# Mutating a minibinder against an S-protein homolog

The target was an S-protein homolog from Amygdaloideae.

Target sequence: MSPPIRNVVMALLVVLLITSTEADVQIPRTKRVRITNSLASLVDMKVHCKSGAHDLGEQIVRPTESYEFRFKTNFLGTTLFFCSFQWGNEFHYFDVYKNGRDDCSKCFWTIVENGPCLYGVQGVCHQWNKN

Starting binder: DIDDIDLSDANLSIDILVLMAKAAIAIGEEEIAKELLKKAIKKLKKEKPDPEPMKRYVISTYEILLKLAKKLKDSDELIKEIEKEIEELKKQ

The two are predicted to dock like this:
Amino acid sequence: MSPPIRNVVMALLVVLLITSTEADVQIPRTKRVRITNSLASLVDMKVHCKSGAHDLGEQIVRPTESYEFRFKTNFLGTTLFFCSFQWGNEFHYFDVYKNGRDDCSKCFWTIVENGPCLYGVQGVCHQWNKN
Amino acid sequence: DIDDIDLSDANLSIDILVLMAKAAIAIGEEEIAKELLKKAIKKLKKEKPDPEPMKRYVISTYEILLKLAKKLKDSDELIKEIEKEIEELKKQ
Repeated sequence: MSPPIRNVVMALLVVLLITSTEADVQIPRTKRVRITNSLASLVDMKVHCKSGAHDLGEQIVRPTESYEFRFKTNFLGTTLFFCSFQWGNEFHYFDVYKNGRDDCSKCFWTIVENGPCLYGVQGVCHQWNKN
Repeated sequence: DIDDIDLSDANLSIDILVLMAKAAIAIGEEEIAKELLKKAIKKLKKEKPDPEPMKRYVISTYEILLKLAKKLKDSDELIKEIEKEIEELKKQ
């Protein structure tokens, strides 16, 4: 390892030690997202979640059932997980985890036709992403 | 040796490349920082900006790269490249 690159690696280790107390670099945290099908129409919901790094594939979530996954946040504070939601003739996107908006470690969403509501925080419901 | 390992062959994630670029800036290794930012841009260009949430993610990441590029001397070409990428994405 060349001296300039070794110095950068050593500085990186120092930055990581310091940033446990700094806001500019984020330490990866494990997050849990749960999606519960609470559609009043009692139909299956097809859910497909992705991030920049991961495609979790399509899932069928039956009425009242849940789909849960885990991920680690990135060092940049730009972590975004979004999902598509389909039932009948409906198709919607929603960001189920967005750095800055969300600070939950357990991000549990209850899905109704009008949009997702965050479980455990009363009155916090969101509109679907605009097309 | 580092040349045998080659950073591009290590397939480092964009967030690691940015973190290393921040460290390089902090210790005055500006040419290494530019190289790391160029690698991050190259990887980011491979990301498909579709659907719309992916476009937002890619733009947000370019904006972080732009902030770092502005801290470097003689980086006008790098800055212009990043600004062009952001502008093209916002037009879609």

All structures, gains, losses and ties described here were computed rather than measured.

## The helical contacts and the prolines

Put simply, Val18 to Phe, Pro51 to Gly and Ile64 to Phe made predicted binding far weaker. Val18 and Ile64 had rested on target Leu76, and Pro51 on target Phe82 and Tyr93. No reliable complex emerged, so crowding around Leu76 remained only a possibility.

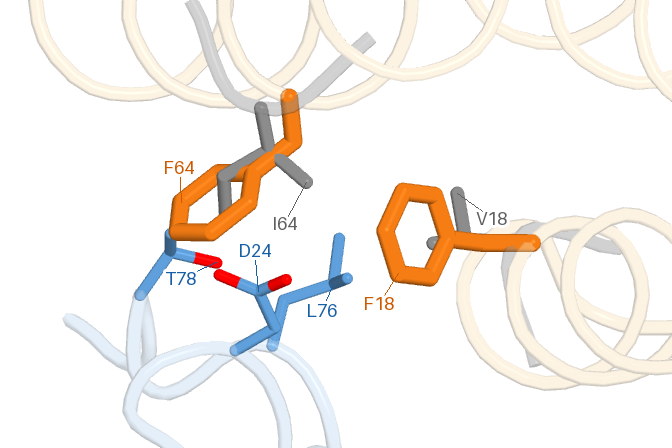
Ile64 to Phe and Val18 to Phe near target Leu76 and Thr78, with old side chains gray, new ones orange and target residues blue. The close-ups each come from a single predicted structure, whose polar contacts are dashed; some don't hold up in repeat predictions, and the text doesn't count them.

The binder bearing Leu19 to Gln, Met20 to Ser and Ala23 to Val engaged the target far less tightly in the model than the incumbent, still the starting design. Leu19 had nestled against target Leu12, Val25 and Phe75, and Ala23 against Ala11 and Leu12. Placement became uncertain, but polar glutamine plausibly suited that oily patch poorly.

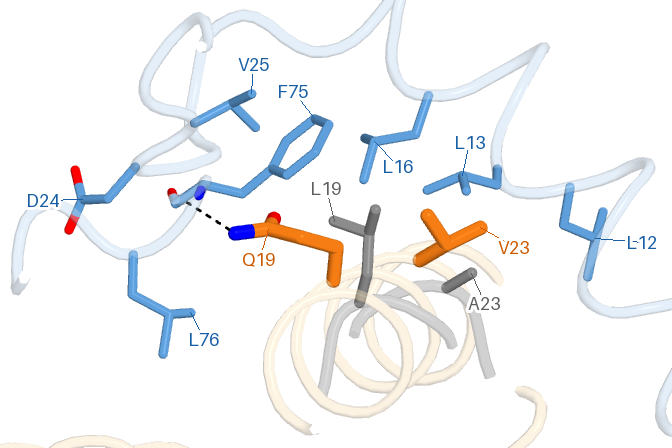
Leu19 to Gln and Ala23 to Val near target Leu12, Val25 and Phe75.

The variant with Asp15 to Val, Ile32 to Met and Met54 to Asn was predicted to bind far worse. Asp15 had hydrogen-bonded to the backbone of target Phe75, which valine's side chain cannot do. Ile32 had touched the target's N-terminal helix, and Met54 its Gly52 and Phe82. No dependable pose resulted.

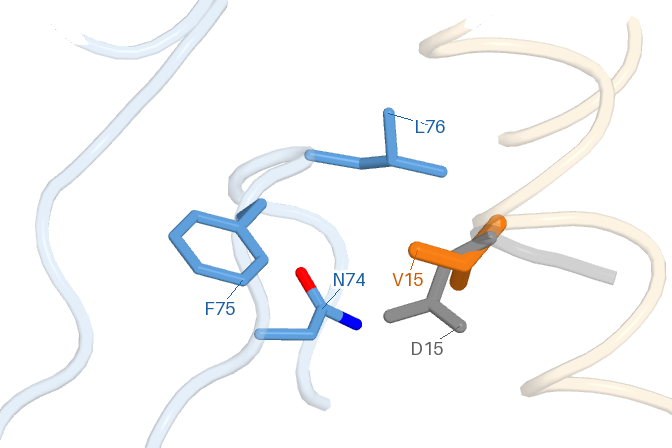
Asp15 to Val beside target Asn74, Phe75 and Leu76.

Ile2 to Thr, Pro51 to Gln and Met54 to Ala weakened predicted binding. Ile2 had lain against target Met1 and Ile5, while the other two shared target Phe82. Lost nonpolar contact may have mattered, though the new arrangement was unresolved.

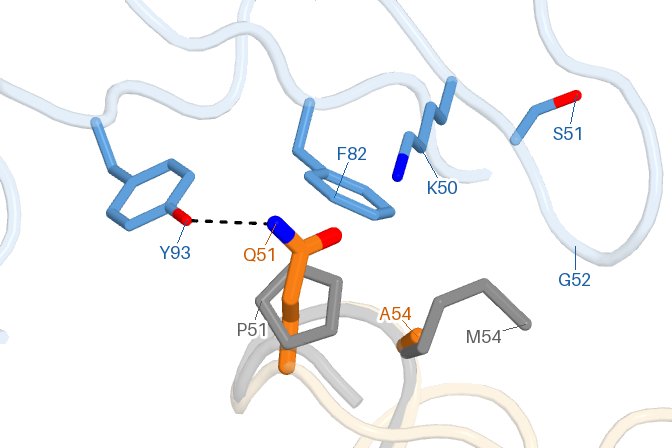
Pro51 to Gln and Met54 to Ala near target Gly52, Phe82 and Tyr93.

With Met54 to Phe alone, the binder was expected to engage far less tightly. Flexible methionine had fitted against target Gly52 and Phe82, whereas phenylalanine gave no trustworthy pose. Being hydrophobic was evidently not enough here.

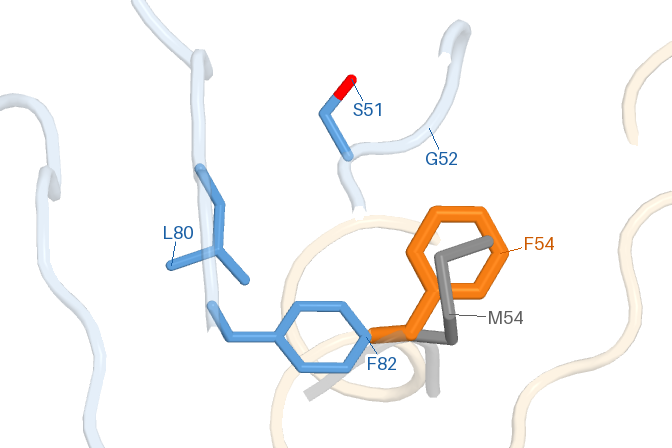
Met54 to Phe near target Gly52 and Phe82.

The Asp1 to Ile, Leu19 to Val and Pro53 to Val variant bound far worse in the prediction and could not be reliably placed. Asp1 had only grazed the target. Shorter valine might not have reached Leu19's patch, and replacing Pro53 altered a contact with target Phe82.

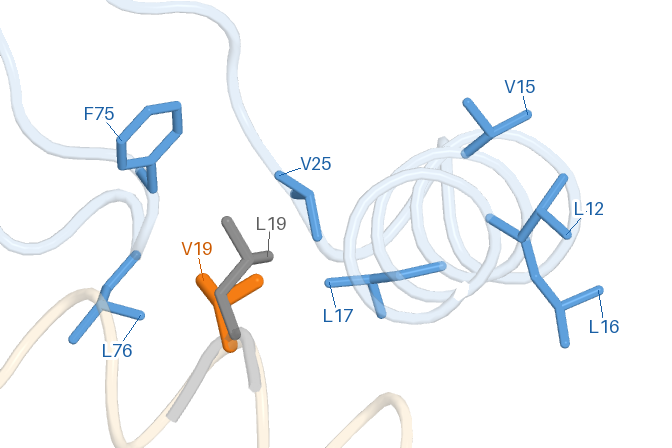
Leu19 to Val near target Leu12, Val25 and Phe75.

## Around the target's Phe75, His54 and Phe82

Asp15 to Glu made the modelled binder stick more tightly, and this variant became the incumbent. Glutamate, in the first helix, kept the contacts with target Asn74, Phe75 and Leu76, including the hydrogen bond to Phe75's backbone. The pose shifted, separating binder Ile16 from target Phe75. The longer side chain perhaps preserved the bond in a more favorable orientation.

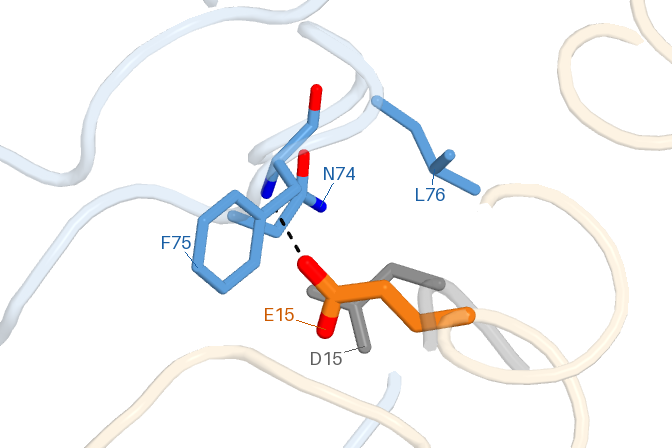
Asp15 to Glu beside target Asn74, Phe75 and Leu76.

The binder bearing Leu7 to Arg, Lys43 to His and Ile64 to Val was predicted to engage more tightly and was carried forward. Leu7 had lacked a steady partner, but Arg7 lay against target His54 and Leu56 and made a backbone hydrogen bond with Lys72. Binder Ile5 also reached target Arg70, and binder Asp9 bonded to Ser51 and Ala53. Position 43 stayed off the interface, and Val64 loosened from target Thr78. Docking of the binder's N-terminal loop was the likeliest benefit, though no mutation was isolated.

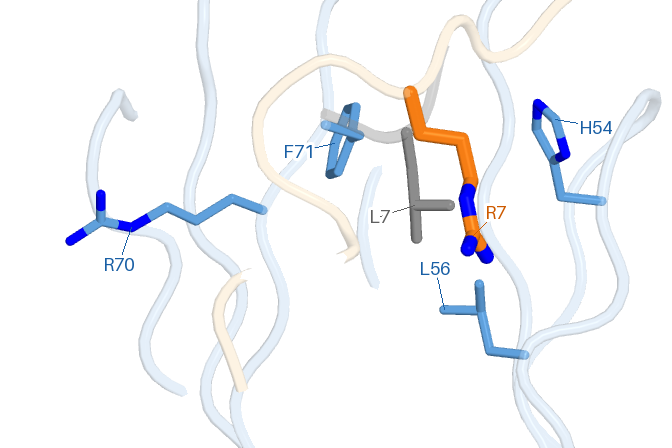
Leu7 to Arg near target His54, Leu56 and Arg70.

The Pro53 to Gln variant was computed to bind far worse. Glutamine kept proline's contact with target Phe82 and added Tyr93, so the contacts did not explain the loss. Proline's rigid ring may have helped shape the start of the binder's third helix.

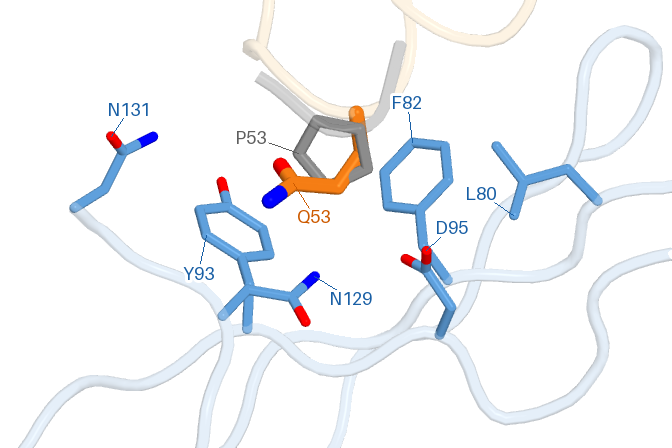
Pro53 to Gln near target Phe82 and Tyr93.

## The binder's N-terminal loop

Put simply, Asp9 to Gly, Ile32 to Val and Tyr57 to Thr sharply weakened predicted binding. Asp9 had hydrogen-bonded to target Ser51, Ala53, Asn74 and Thr79, while glycine merely brushed the area. Threonine gave up most of Tyr57's packing against target Gly52, Thr78 and Leu80. Val32 kept its partners, making the other two mutations likelier causes.

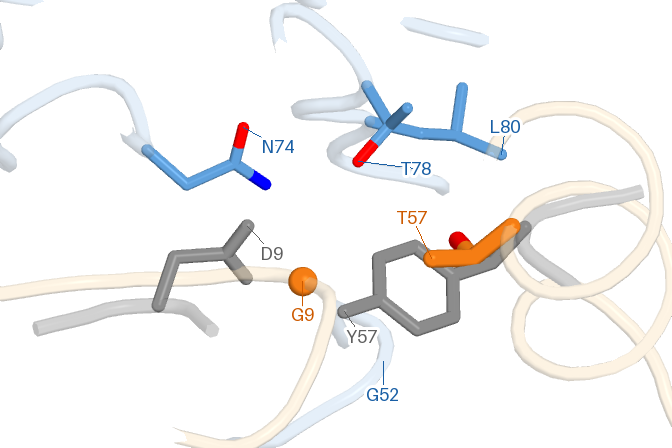
Asp9 to Gly and Tyr57 to Thr near target Gly52, Asn74, Thr78 and Leu80, with the old binder overlaid on the new pose.

The binder bearing Arg7 to Gln, Asp9 to Lys and Ile27 to Thr engaged far less tightly in the model. Gln7 only skimmed target His54, Lys9 lost aspartate's hydrogen bonds, and Thr27 let go of target Asn7, Val8 and Ala11. Long, positive lysine was probably a poor substitute for a compact hydrogen-bond acceptor. A new salt bridge from binder Asp4 to target Arg70 did not compensate.

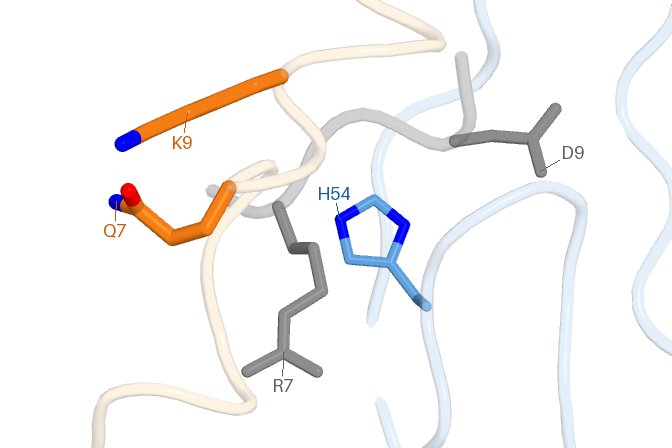
Asp9 to Lys and Arg7 to Gln with target His54, the old binder overlaid on the new pose.

## Around the target's Gly52 and Val25

The Glu29 to Lys, Pro51 to Glu and Met54 to Tyr variant had about the same predicted affinity and was not kept. Glu51 formed a salt bridge with target Lys50 and a hydrogen bond with Tyr93. Tyr54 retained methionine's partners and bonded to target Gly52's backbone, which phenylalanine's side chain could not have done. Position 29 lost only a faint contact, but binder Asp9 lost some of its hold, perhaps offsetting the gains.

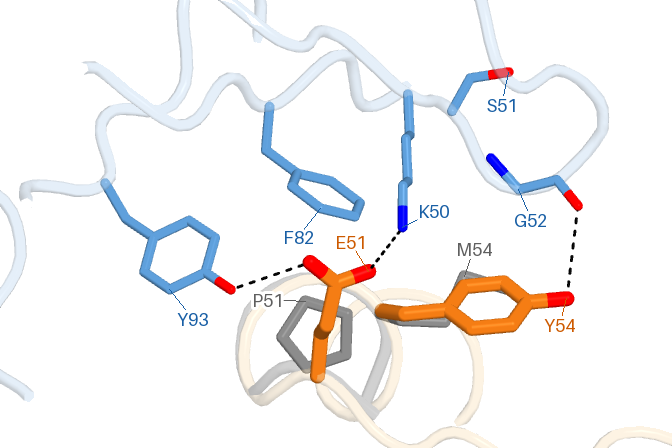
Pro51 to Glu and Met54 to Tyr near target Lys50, Gly52, Phe82 and Tyr93.

Lys22 to Phe, Met54 to Gly and Leu68 to Ile made the modelled binder stick far less tightly. Phe22 turned a glancing contact into packing against target Ile18, Glu22 and Val25, and position 68 stayed clear. Gly54 scarcely reached target Phe82, and binder Pro51 lost Phe82 and Tyr93 too. Removing methionine's side chain probably undermined that whole patch.

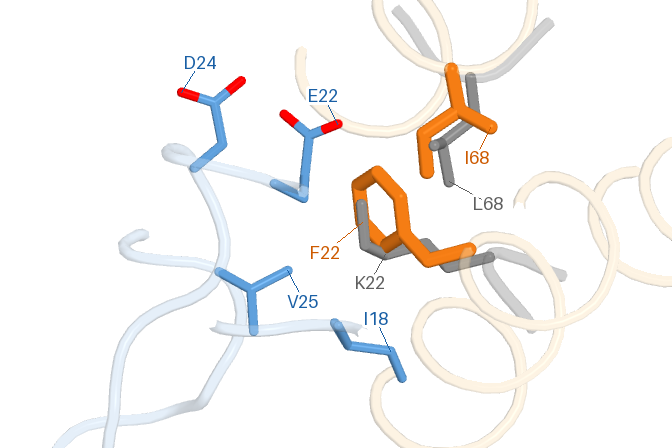
Lys22 to Phe and Leu68 to Ile, with target Ile18, Glu22, Asp24 and Val25.

The binder bearing Met20 to Leu, Lys22 to Phe and Tyr57 to Phe was predicted to engage more tightly and became the incumbent. Phe22 settled against target Asp24 and Val25, so it was unlikely to have caused the previous loss by itself. Phe57 kept tyrosine's contacts with target Gly52, Thr78 and Leu80, suggesting that the hydroxyl was dispensable. Leu20 lost methionine's contact with target Val8. Credit could not be divided among the three.

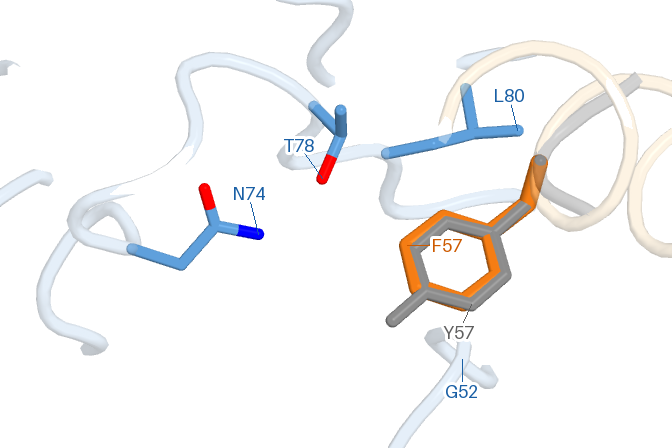
Tyr57 to Phe near target Gly52, Thr78 and Leu80.

## The interface margins

The Ala10 to Asn variant bound about the same in the prediction and was set aside. Alanine, in the binder's N-terminal loop, had only brushed target Ala53. Asparagine found no steady partner, although the pose shifted.

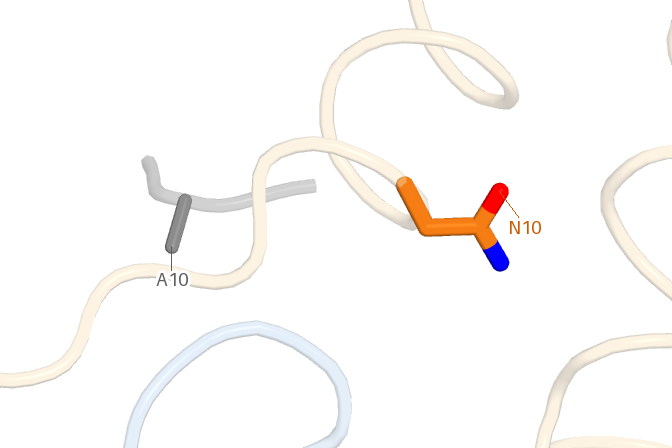
Ala10 to Asn, with the old binder overlaid on the new pose and no target residue close enough to show.

Put simply, Leu12 to Gly, Glu30 to Asp and Lys90 to Glu tightened predicted binding, and all three were kept. None of these helical positions steadily touched the target before or after. However, binder Ile2 and Asp3 gained contacts along the target strand at Tyr67 and Glu68. The effect was presumably indirect, perhaps with Gly12 giving the neighboring loop freedom to settle.

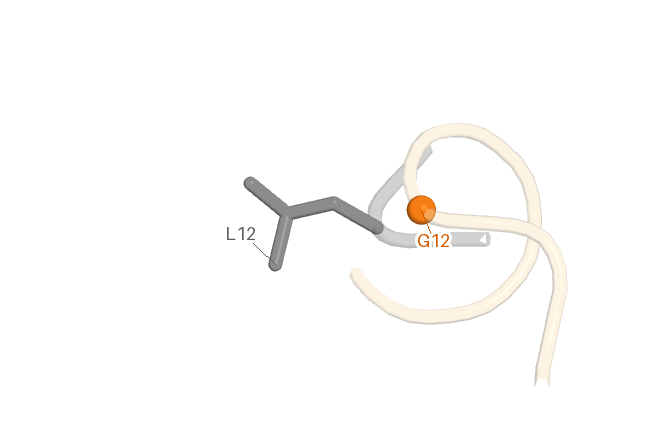
Leu12 to Gly, with no target residue close enough to show.

The binder bearing Asp4 to Asn, Glu47 to Lys and Pro53 to Lys was expected to engage far less tightly than the incumbent. Asn4 lacked the charge for the salt bridge with target Arg70, while Glu47 had only grazed target Gly52. Pro53 had rested on target Phe82, and its replacement again accompanied a large loss. No credible pose was available to separate these effects.

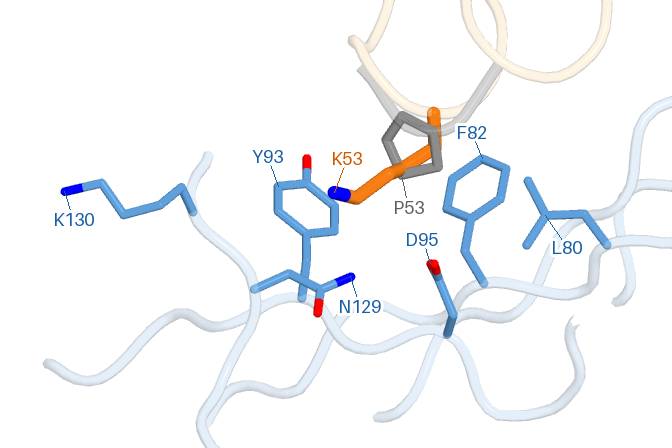
Pro53 to Lys near target Phe82, Tyr93 and Asp95.

## What this target wants

The best design was the variant that added Gly12, Asp30 and Glu90 to the accumulated Arg7, Glu15, Leu20, Phe22, His43, Phe57 and Val64. It was predicted to bind far better than the start, with a confidently modelled interface.

Final binder: DIDDIDRSDANGSIEILVLLAFAAIAIGEDEIAKELLKKAIKHLKKEKPDPEPMKRFVISTYEVLLKLAKKLKDSDELIKEIEKEIEELEKQ

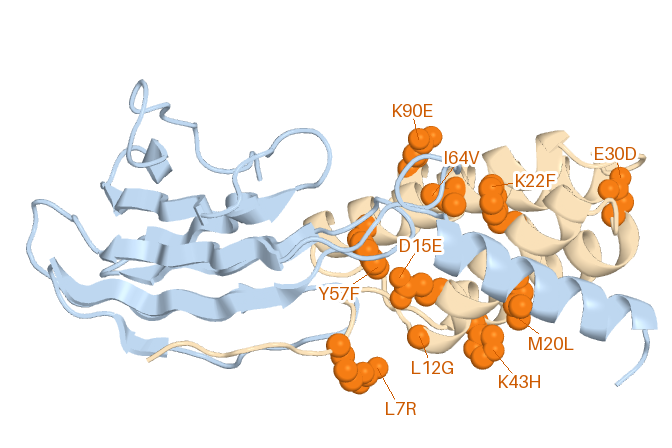
The final complex, with the target pale blue, the binder pale orange and side chains differing from the start as orange spheres.

The predictions favored an N-terminal loop paired, backbone to backbone, with the target strand at Glu68 and Arg70. In that loop, acidic Asp4 faced target Arg70, and compact Asp9 hydrogen-bonded to target Asn74 and Thr79.

On the binder's first helix, they preferred glutamate to aspartate at 15, bonded to target Phe75's backbone. Nonpolar Leu19, Leu20, Phe22, Ala23 and Ile27 covered the target's N-terminal helix and Val25. Around target Gly52, Leu80 and Phe82, they favored proline at 53, methionine at 54 and an aromatic ring at 57.

The clearest mutations to avoid, each tested alone, were Pro53 to Gln and Met54 to Phe, although Tyr54 was tolerated in a variant with Glu51. Combined mutations also argued, less directly, against replacing Asp9, making Leu19 shorter or polar, and shrinking Met54 or the ring at 57.